Substitutions in a nanobody against a TetR family regulator

The target was a TetR family transcriptional regulator C-terminal domain-containing protein from Actinomycetes.

Target sequence: MLAFAAHAIGRSAAARIAGHLHADLPGLERAQLMLEELLPLDEDRRVEVDVWLACRVRSRVDESLAELRGTGWAGERHICRLAVASCHDTPSPEIGKEFADAGMERQAARLHVFMDGLTLQTAAYSRNFTRRASAQSSVKSCAC

Starting nanobody, numbered sequentially along the chain: EVQLVESGGGLVQAGGSLRLSCVASGILSLKGDLAWYRQPPGNERDWVATILLGFPISADSVKGRFTVSRDNAKNTLYLQMNSLEPEDTATYYCWDIKRRIWGQGTLVTVSS

Predicted structure:
Amino acid sequence: MLAFAAHAIGRSAAARIAGHLHADLPGLERAQLMLEELLPLDEDRRVEVDVWLACRVRSRVDESLAELRGTGWAGERHICRLAVASCHDTPSPEIGKEFADAGMERQAARLHVFMDGLTLQTAAYSRNFTRRASAQSSVKSCAC
Amino acid sequence: EVQLVESGGGLVQAGGSLRLSCVASGILSLKGDLAWYRQPPGNERDWVATILLGFPISADSVKGRFTVSRDNAKNTLYLQMNSLEPEDTATYYCWDIKRRIWGQGTLVTVSS
Repeated sequence: MLAFAAHAIGRSAAARIAGHLHADLPGLERAQLMLEELLPLDEDRRVEVDVWLACRVRSRVDESLAELRGTGWAGERHICRLAVASCHDTPSPEIGKEFADAGMERQAARLHVFMDGLTLQTAAYSRNFTRRASAQSSVKSCAC
Repeated sequence: EVQLVESGGGLVQAGGSLRLSCVASGILSLKGDLAWYRQPPGNERDWVATILLGFPISADSVKGRFTVSRDNAKNTLYLQMNSLEPEDTATYYCWDIKRRIWGQGTLVTVSS
């Protein structure tokens, strides 16, 4: 049930991100739009984030979800690498591969941690972190 | 060096099907995010389909009719095109997102 929902949500998010990835947009704007698909910025994306957070928590005590958690983490990291690459107008590495440039890889890792924090705060503490425009501005600043 | 070679294009009647192939060649073939684009005569290239995060995704214009897939053992990306329409007439290109390289293209002509 939970794993099936998480997979369907992953497919839906990937489809939206693919649209931005292939759009004719400035690199910073493309990066921002791709990352925003992972944030609970509207009702539908809030549901997606809630399901994913539930899946991550459950996976700590349910071995059957360990692979899904790992796949989800790798997917999120890859999107962060695609966003960093878009900001710098450079090629991105393949899924599961790091940038050859250690500085760019550190930037992707920091962005990923930042995205996890934004997601948690926006979903779990929405009253305290309610300014969606501020979240969007922070994503833009952090991607580059 | 990596090269992308498309094949499988040709003349087909409306309502028909074709399967395009894109073979990656070189010393060690690529694994990664790949995409299909098309360029209708006299127009710009448009995105058709991609595999992102392991998910096959088609653009809205071809959703339900075109399906992208990959055979990693053969380093081949496929585009299955069903229910072809005359507006699908275009040169179809394979695109390697990582290396930003295009294939040579394969022409698909859909007659009414």

All structures and binding effects described here were predicted by computer, not measured.

The first step combined T50N and L53P in CDR2 with I97L in CDR3, giving a much poorer predicted binder. Originally, the binder's T50 and I97 rested against target H22, and its L53 against the helical target residues G75, H78 and I79. The variant could not be placed reliably. Proline may have distorted CDR2, but its effect was not isolated.

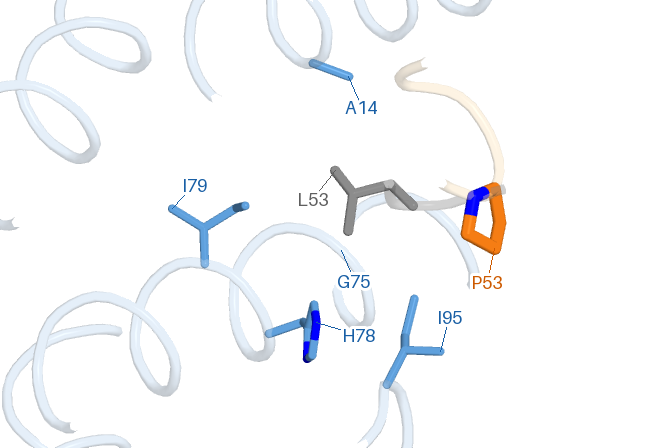
L53P overlaid on the earlier pose near target G75, H78 and I79, with the old side chain gray, the new one orange and target residues blue. These views use one predicted model apiece and draw its polar contacts as dashes; only those that persist from model to model count as bonds in the text.

L52E with R100K also made a far poorer predicted binder than the starting design. Binder L52 had occupied a nonpolar patch of target A14, I17 and A18, while binder R100 formed a salt bridge with target D89. No dependable pose emerged. Lysine preserved the charge at 100, so burying glutamate at 52 seemed the likelier problem.

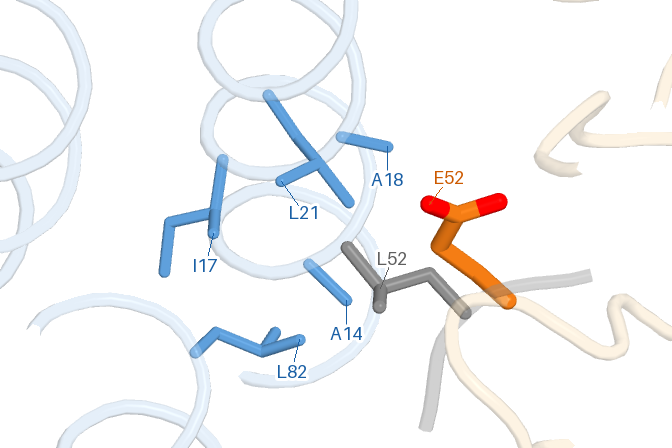
L52E beside target A14, I17 and A18.

Next came K31T in CDR1 and I57V in CDR2, yielding a better predicted binder that became the current lead. Threonine, like lysine, only grazed target E94. Valine stayed against target A14 and A15 but no longer reached A18, and binder T50 lost its packing on target H22. These contacts did not explain the gain.

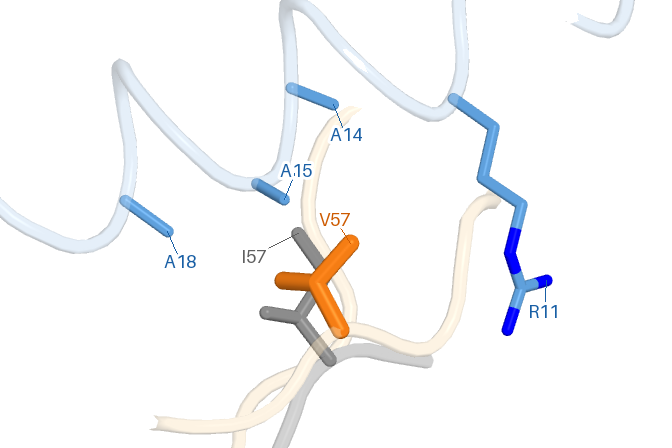
I57V beside target A14, A15 and A18.

Adding I97M produced a better predicted binder, and this substitution was carried forward too. Isoleucine had leaned on target H22, whereas methionine reached target L21. Its longer, unbranched side chain may have fitted more easily against that hydrophobic leucine.

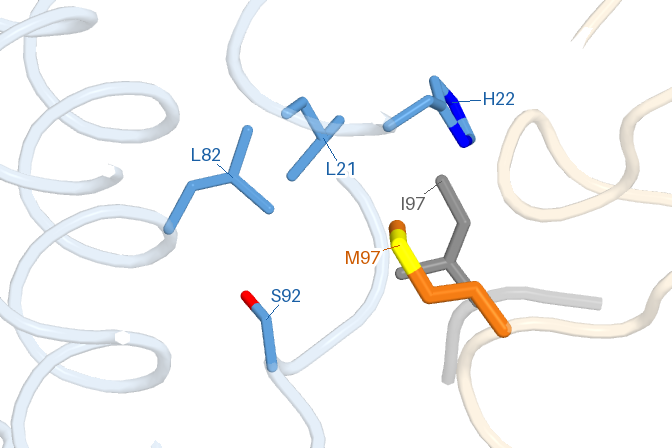
I97M near target L21, H22 and L82.

With V57S, the design was a much poorer predicted binder than the current lead. Serine kept contact with target A15 but lost A14, although binder T50 returned to target H22. Alanine side chains offer a hydroxyl no hydrogen-bond partner, so this surface probably favored valine's nonpolar bulk.

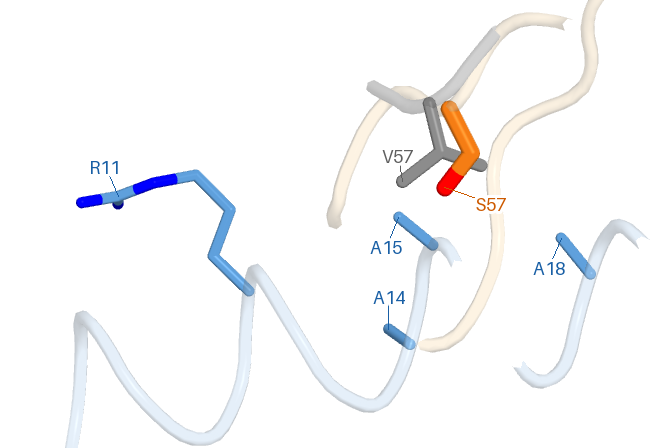
V57S beside target A14, A15 and A18.

L52R gave a far poorer predicted binder. Leucine's fit against target A14, I17 and A18 gave way to an uncertain placement of the whole nanobody. Taken with the earlier glutamate variant, this suggested that the patch tolerated neither charge.

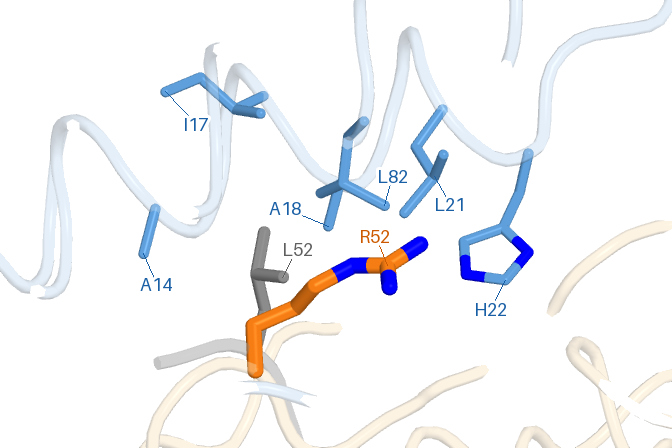
L52R overlaid on the earlier pose near target A14, I17 and A18.

At the same position, L52I made a poorer predicted binder. Isoleucine retained target A14 and A18 but lost I17, perhaps because it branches closer to the backbone than leucine does. In CDR3, binder K98 and R100 also stopped packing against target E94 and P91, respectively. The current lead kept its leucine.

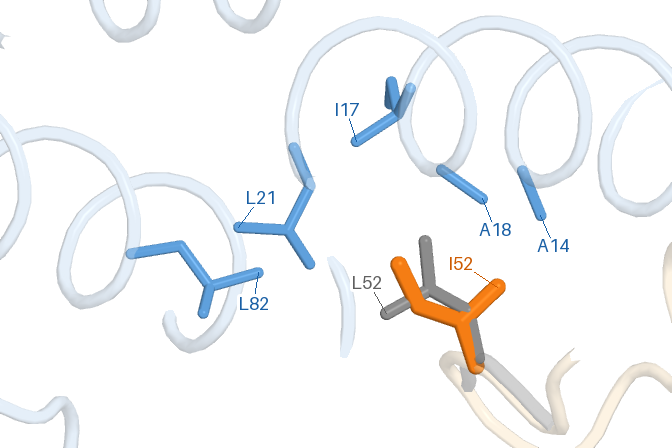
L52I beside target A14, I17 and A18.

The next step, T31K with S58Y and M97I, resulted in a much poorer predicted binder. In the current lead, T31 had come to hydrogen-bond with target E94, M97 lay against target L21, and S58 made no consistent contact. Reverting 31 and 97 may have sacrificed those interactions, but without a trustworthy pose the bulky new tyrosine could not be ruled out.

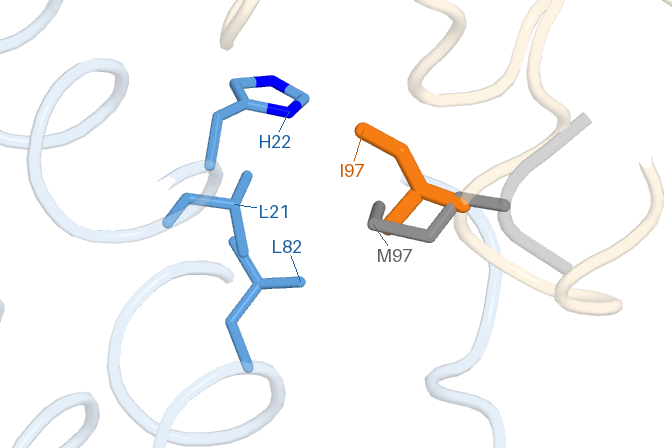
M97I near target L21, H22 and L82.

D33Y, T50I and R100E together were a far poorer predicted binder, with no clear placement on the target. In the current lead, D33 in CDR1 had no stable partner and T50 only brushed target A18 and H22. Binder R100 held target D89 through a salt bridge and a backbone hydrogen bond. Glutamate might have repelled that aspartate, and the larger residues at 33 and 50 might have crowded the interface.

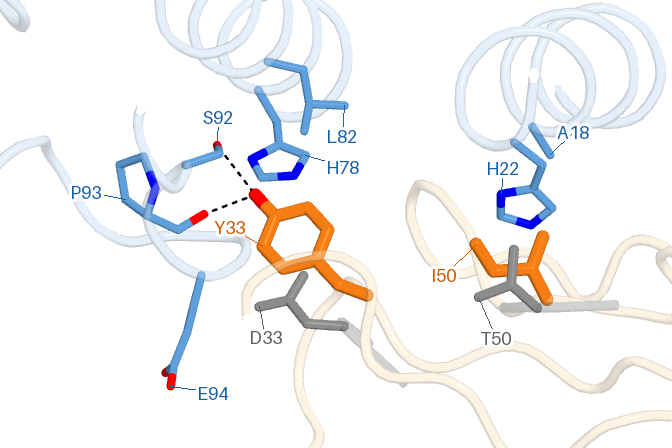
D33Y and T50I near target A18, H22 and H78.

Combining L52I, K98N and R100N gave a better predicted binder, which became the current lead. Binder I52 now touched target A14 and L82, leaving I17 and A18. Binder N98 exchanged lysine's salt bridge with target E94 for hydrogen bonds to the backbone of target S92 and P93, while nestling against P93 and E94. Binder N100 released target D89 but stayed on P91.

Elsewhere, binder W47 and T50 gained hydrogen bonds to target H22, binder D33 settled against target H78, and binder V57 lost target A14. Shorter, neutral side chains may have let CDR3 sit closer to the target loop. Since L52I alone had been unfavorable, the gain probably depended on one or both asparagines.

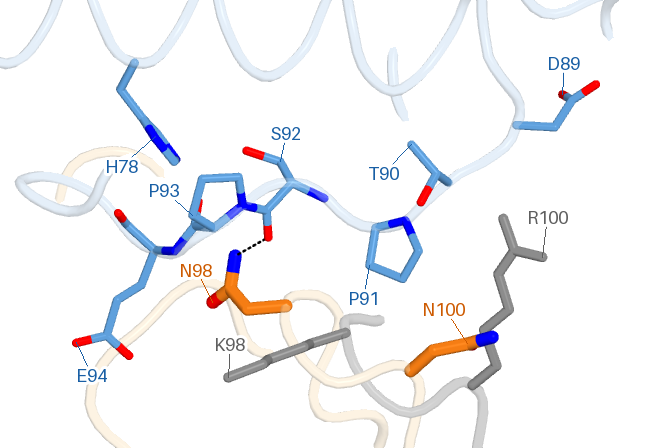
K98N and R100N along the target loop from D89 to E94.

A step with F55I, N98D and R99E left a much poorer predicted binder whose pose was unresolved. Binder F55, in CDR2, had covered target H7, G10, R11 and A14, where glycine probably left room for a flat ring. Binder R99 had formed a salt bridge with target E94. Losing the ring and placing acidic residues near E94 were both plausible causes.

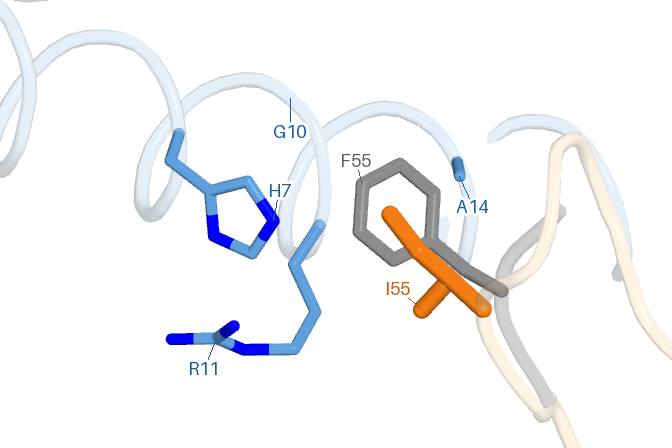
F55I overlaid on the earlier pose near target H7, G10, R11 and A14.

N98R alone made a far poorer predicted binder. Arginine still touched target E94 but lost the hydrogen bonds to the backbone of target S92 and P93. Those from binder W47 and T50 to target H22 also disappeared, as did binder D33's packing on target H78. New contacts from binder I52 to target A18 and binder W95 to target H22 did not compensate. The short amide apparently helped seat the wider interface.

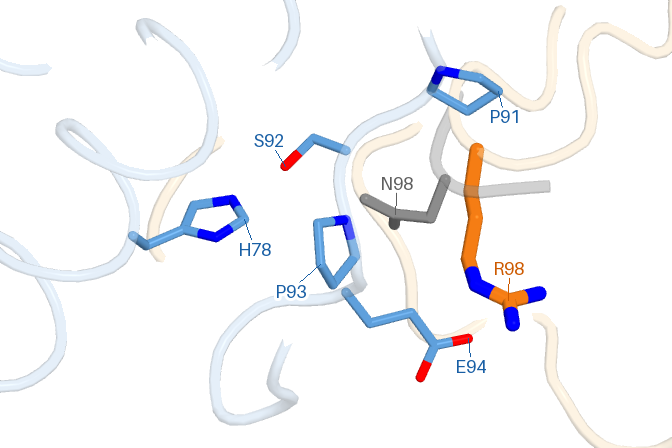
N98R beside target S92, P93 and E94.

T50Y, F55Q and R99K produced a much poorer predicted binder that could not be positioned with confidence. Tyrosine may have been too large to replace threonine's hydrogen bond with target H22, and glutamine lacked the aromatic face that had covered target G10 and its neighbors. Lysine at least preserved the positive charge that had paired with target E94.

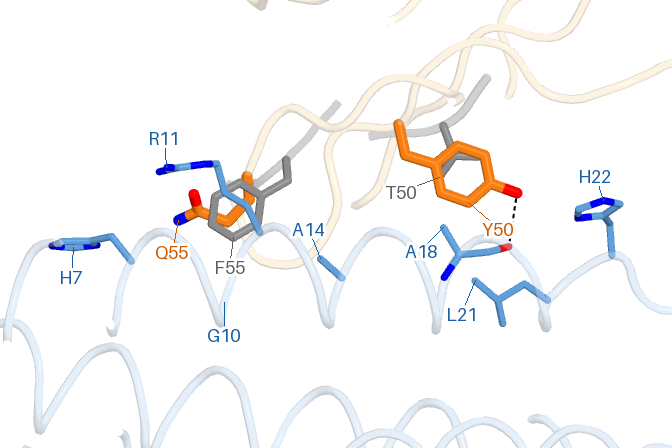
F55Q and T50Y near target H7, G10, R11 and H22.

With D33T, L53M and N98L, the nanobody was again a far poorer predicted binder, lacking a reliable pose. Binder D33 had hydrogen-bonded to target H78, and binder L53 had fitted among target A14, G75, H78 and I79. A leucine side chain at 98 could not reproduce asparagine's hydrogen bonding, though any of the three substitutions could have contributed.

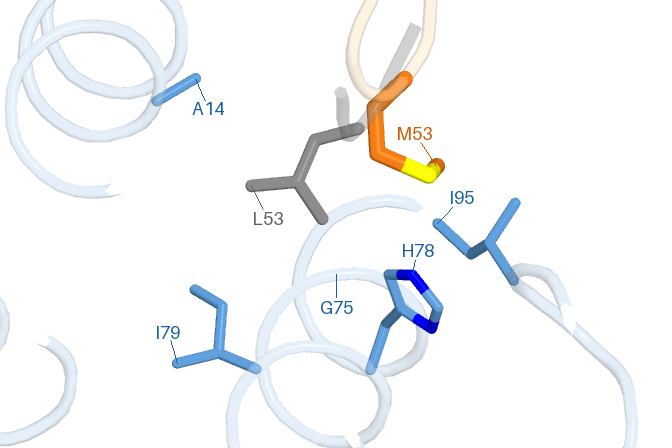
L53M overlaid on the earlier pose near target A14, G75, H78 and I79.

Pairing T50S with V57H gave a poorer predicted binder. Serine preserved the hydrogen bond and packing with target H22, while histidine added target A14 to valine's A15 and A18. Binder I52 shifted from target L82 to A18 and L21, binder W47 lost target A18, and binder F55 lost target H7. The larger histidine may have displaced its neighbors, although it was not tested alone.

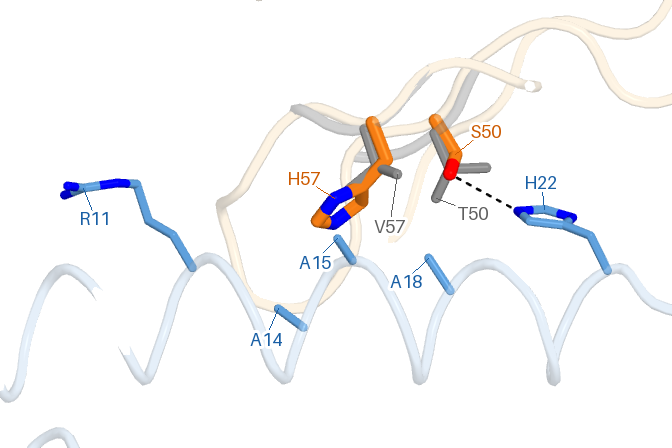
V57H and T50S near target A14, A15, A18 and H22.

The best design overall carried K31T, L52I, I57V, I97M, K98N and R100N. It was a much better predicted binder than the starting nanobody, with a confidently modelled interface.

Final sequence: EVQLVESGGGLVQAGGSLRLSCVASGILSLTGDLAWYRQPPGNERDWVATIILGFPVSADSVKGRFTVSRDNAKNTLYLQMNSLEPEDTATYYCWDMNRNIWGQGTLVTVSS

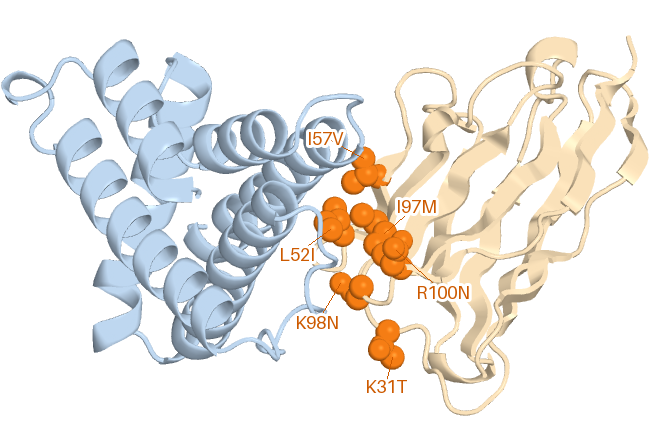
The final complex, with the target pale blue, the binder pale orange and side chains that differ from the start shown as orange spheres.

Against this target's helices, the predictions favored nonpolar side chains of the right shape. Binder 57 suited valine over the target's alanines, and binder 97 suited methionine reaching target L21. Binder 52 suited leucine, or isoleucine alongside the CDR3 asparagines. Binder F55 over target G10 and binder L53 against target G75, H78 and I79 also carried the interface, though they were only ever changed in combinations.

Around the target's histidines and loop, the predictions favored hydrogen bonding: binder Y37, W47 and T50 to target H22, binder D33 to target H78, and especially a short amide at binder 98 to the backbone of target S92 and P93. Binder T31 and R99 engaged target E94, while a neutral asparagine sufficed at binder 100.

The predictions argued most directly against arginine at binder 52 or 98 and serine at 57. Less directly, they discouraged acidic residues at 52 or 98 through 100, bulk at 50, proline at 53 and removing the ring at 55.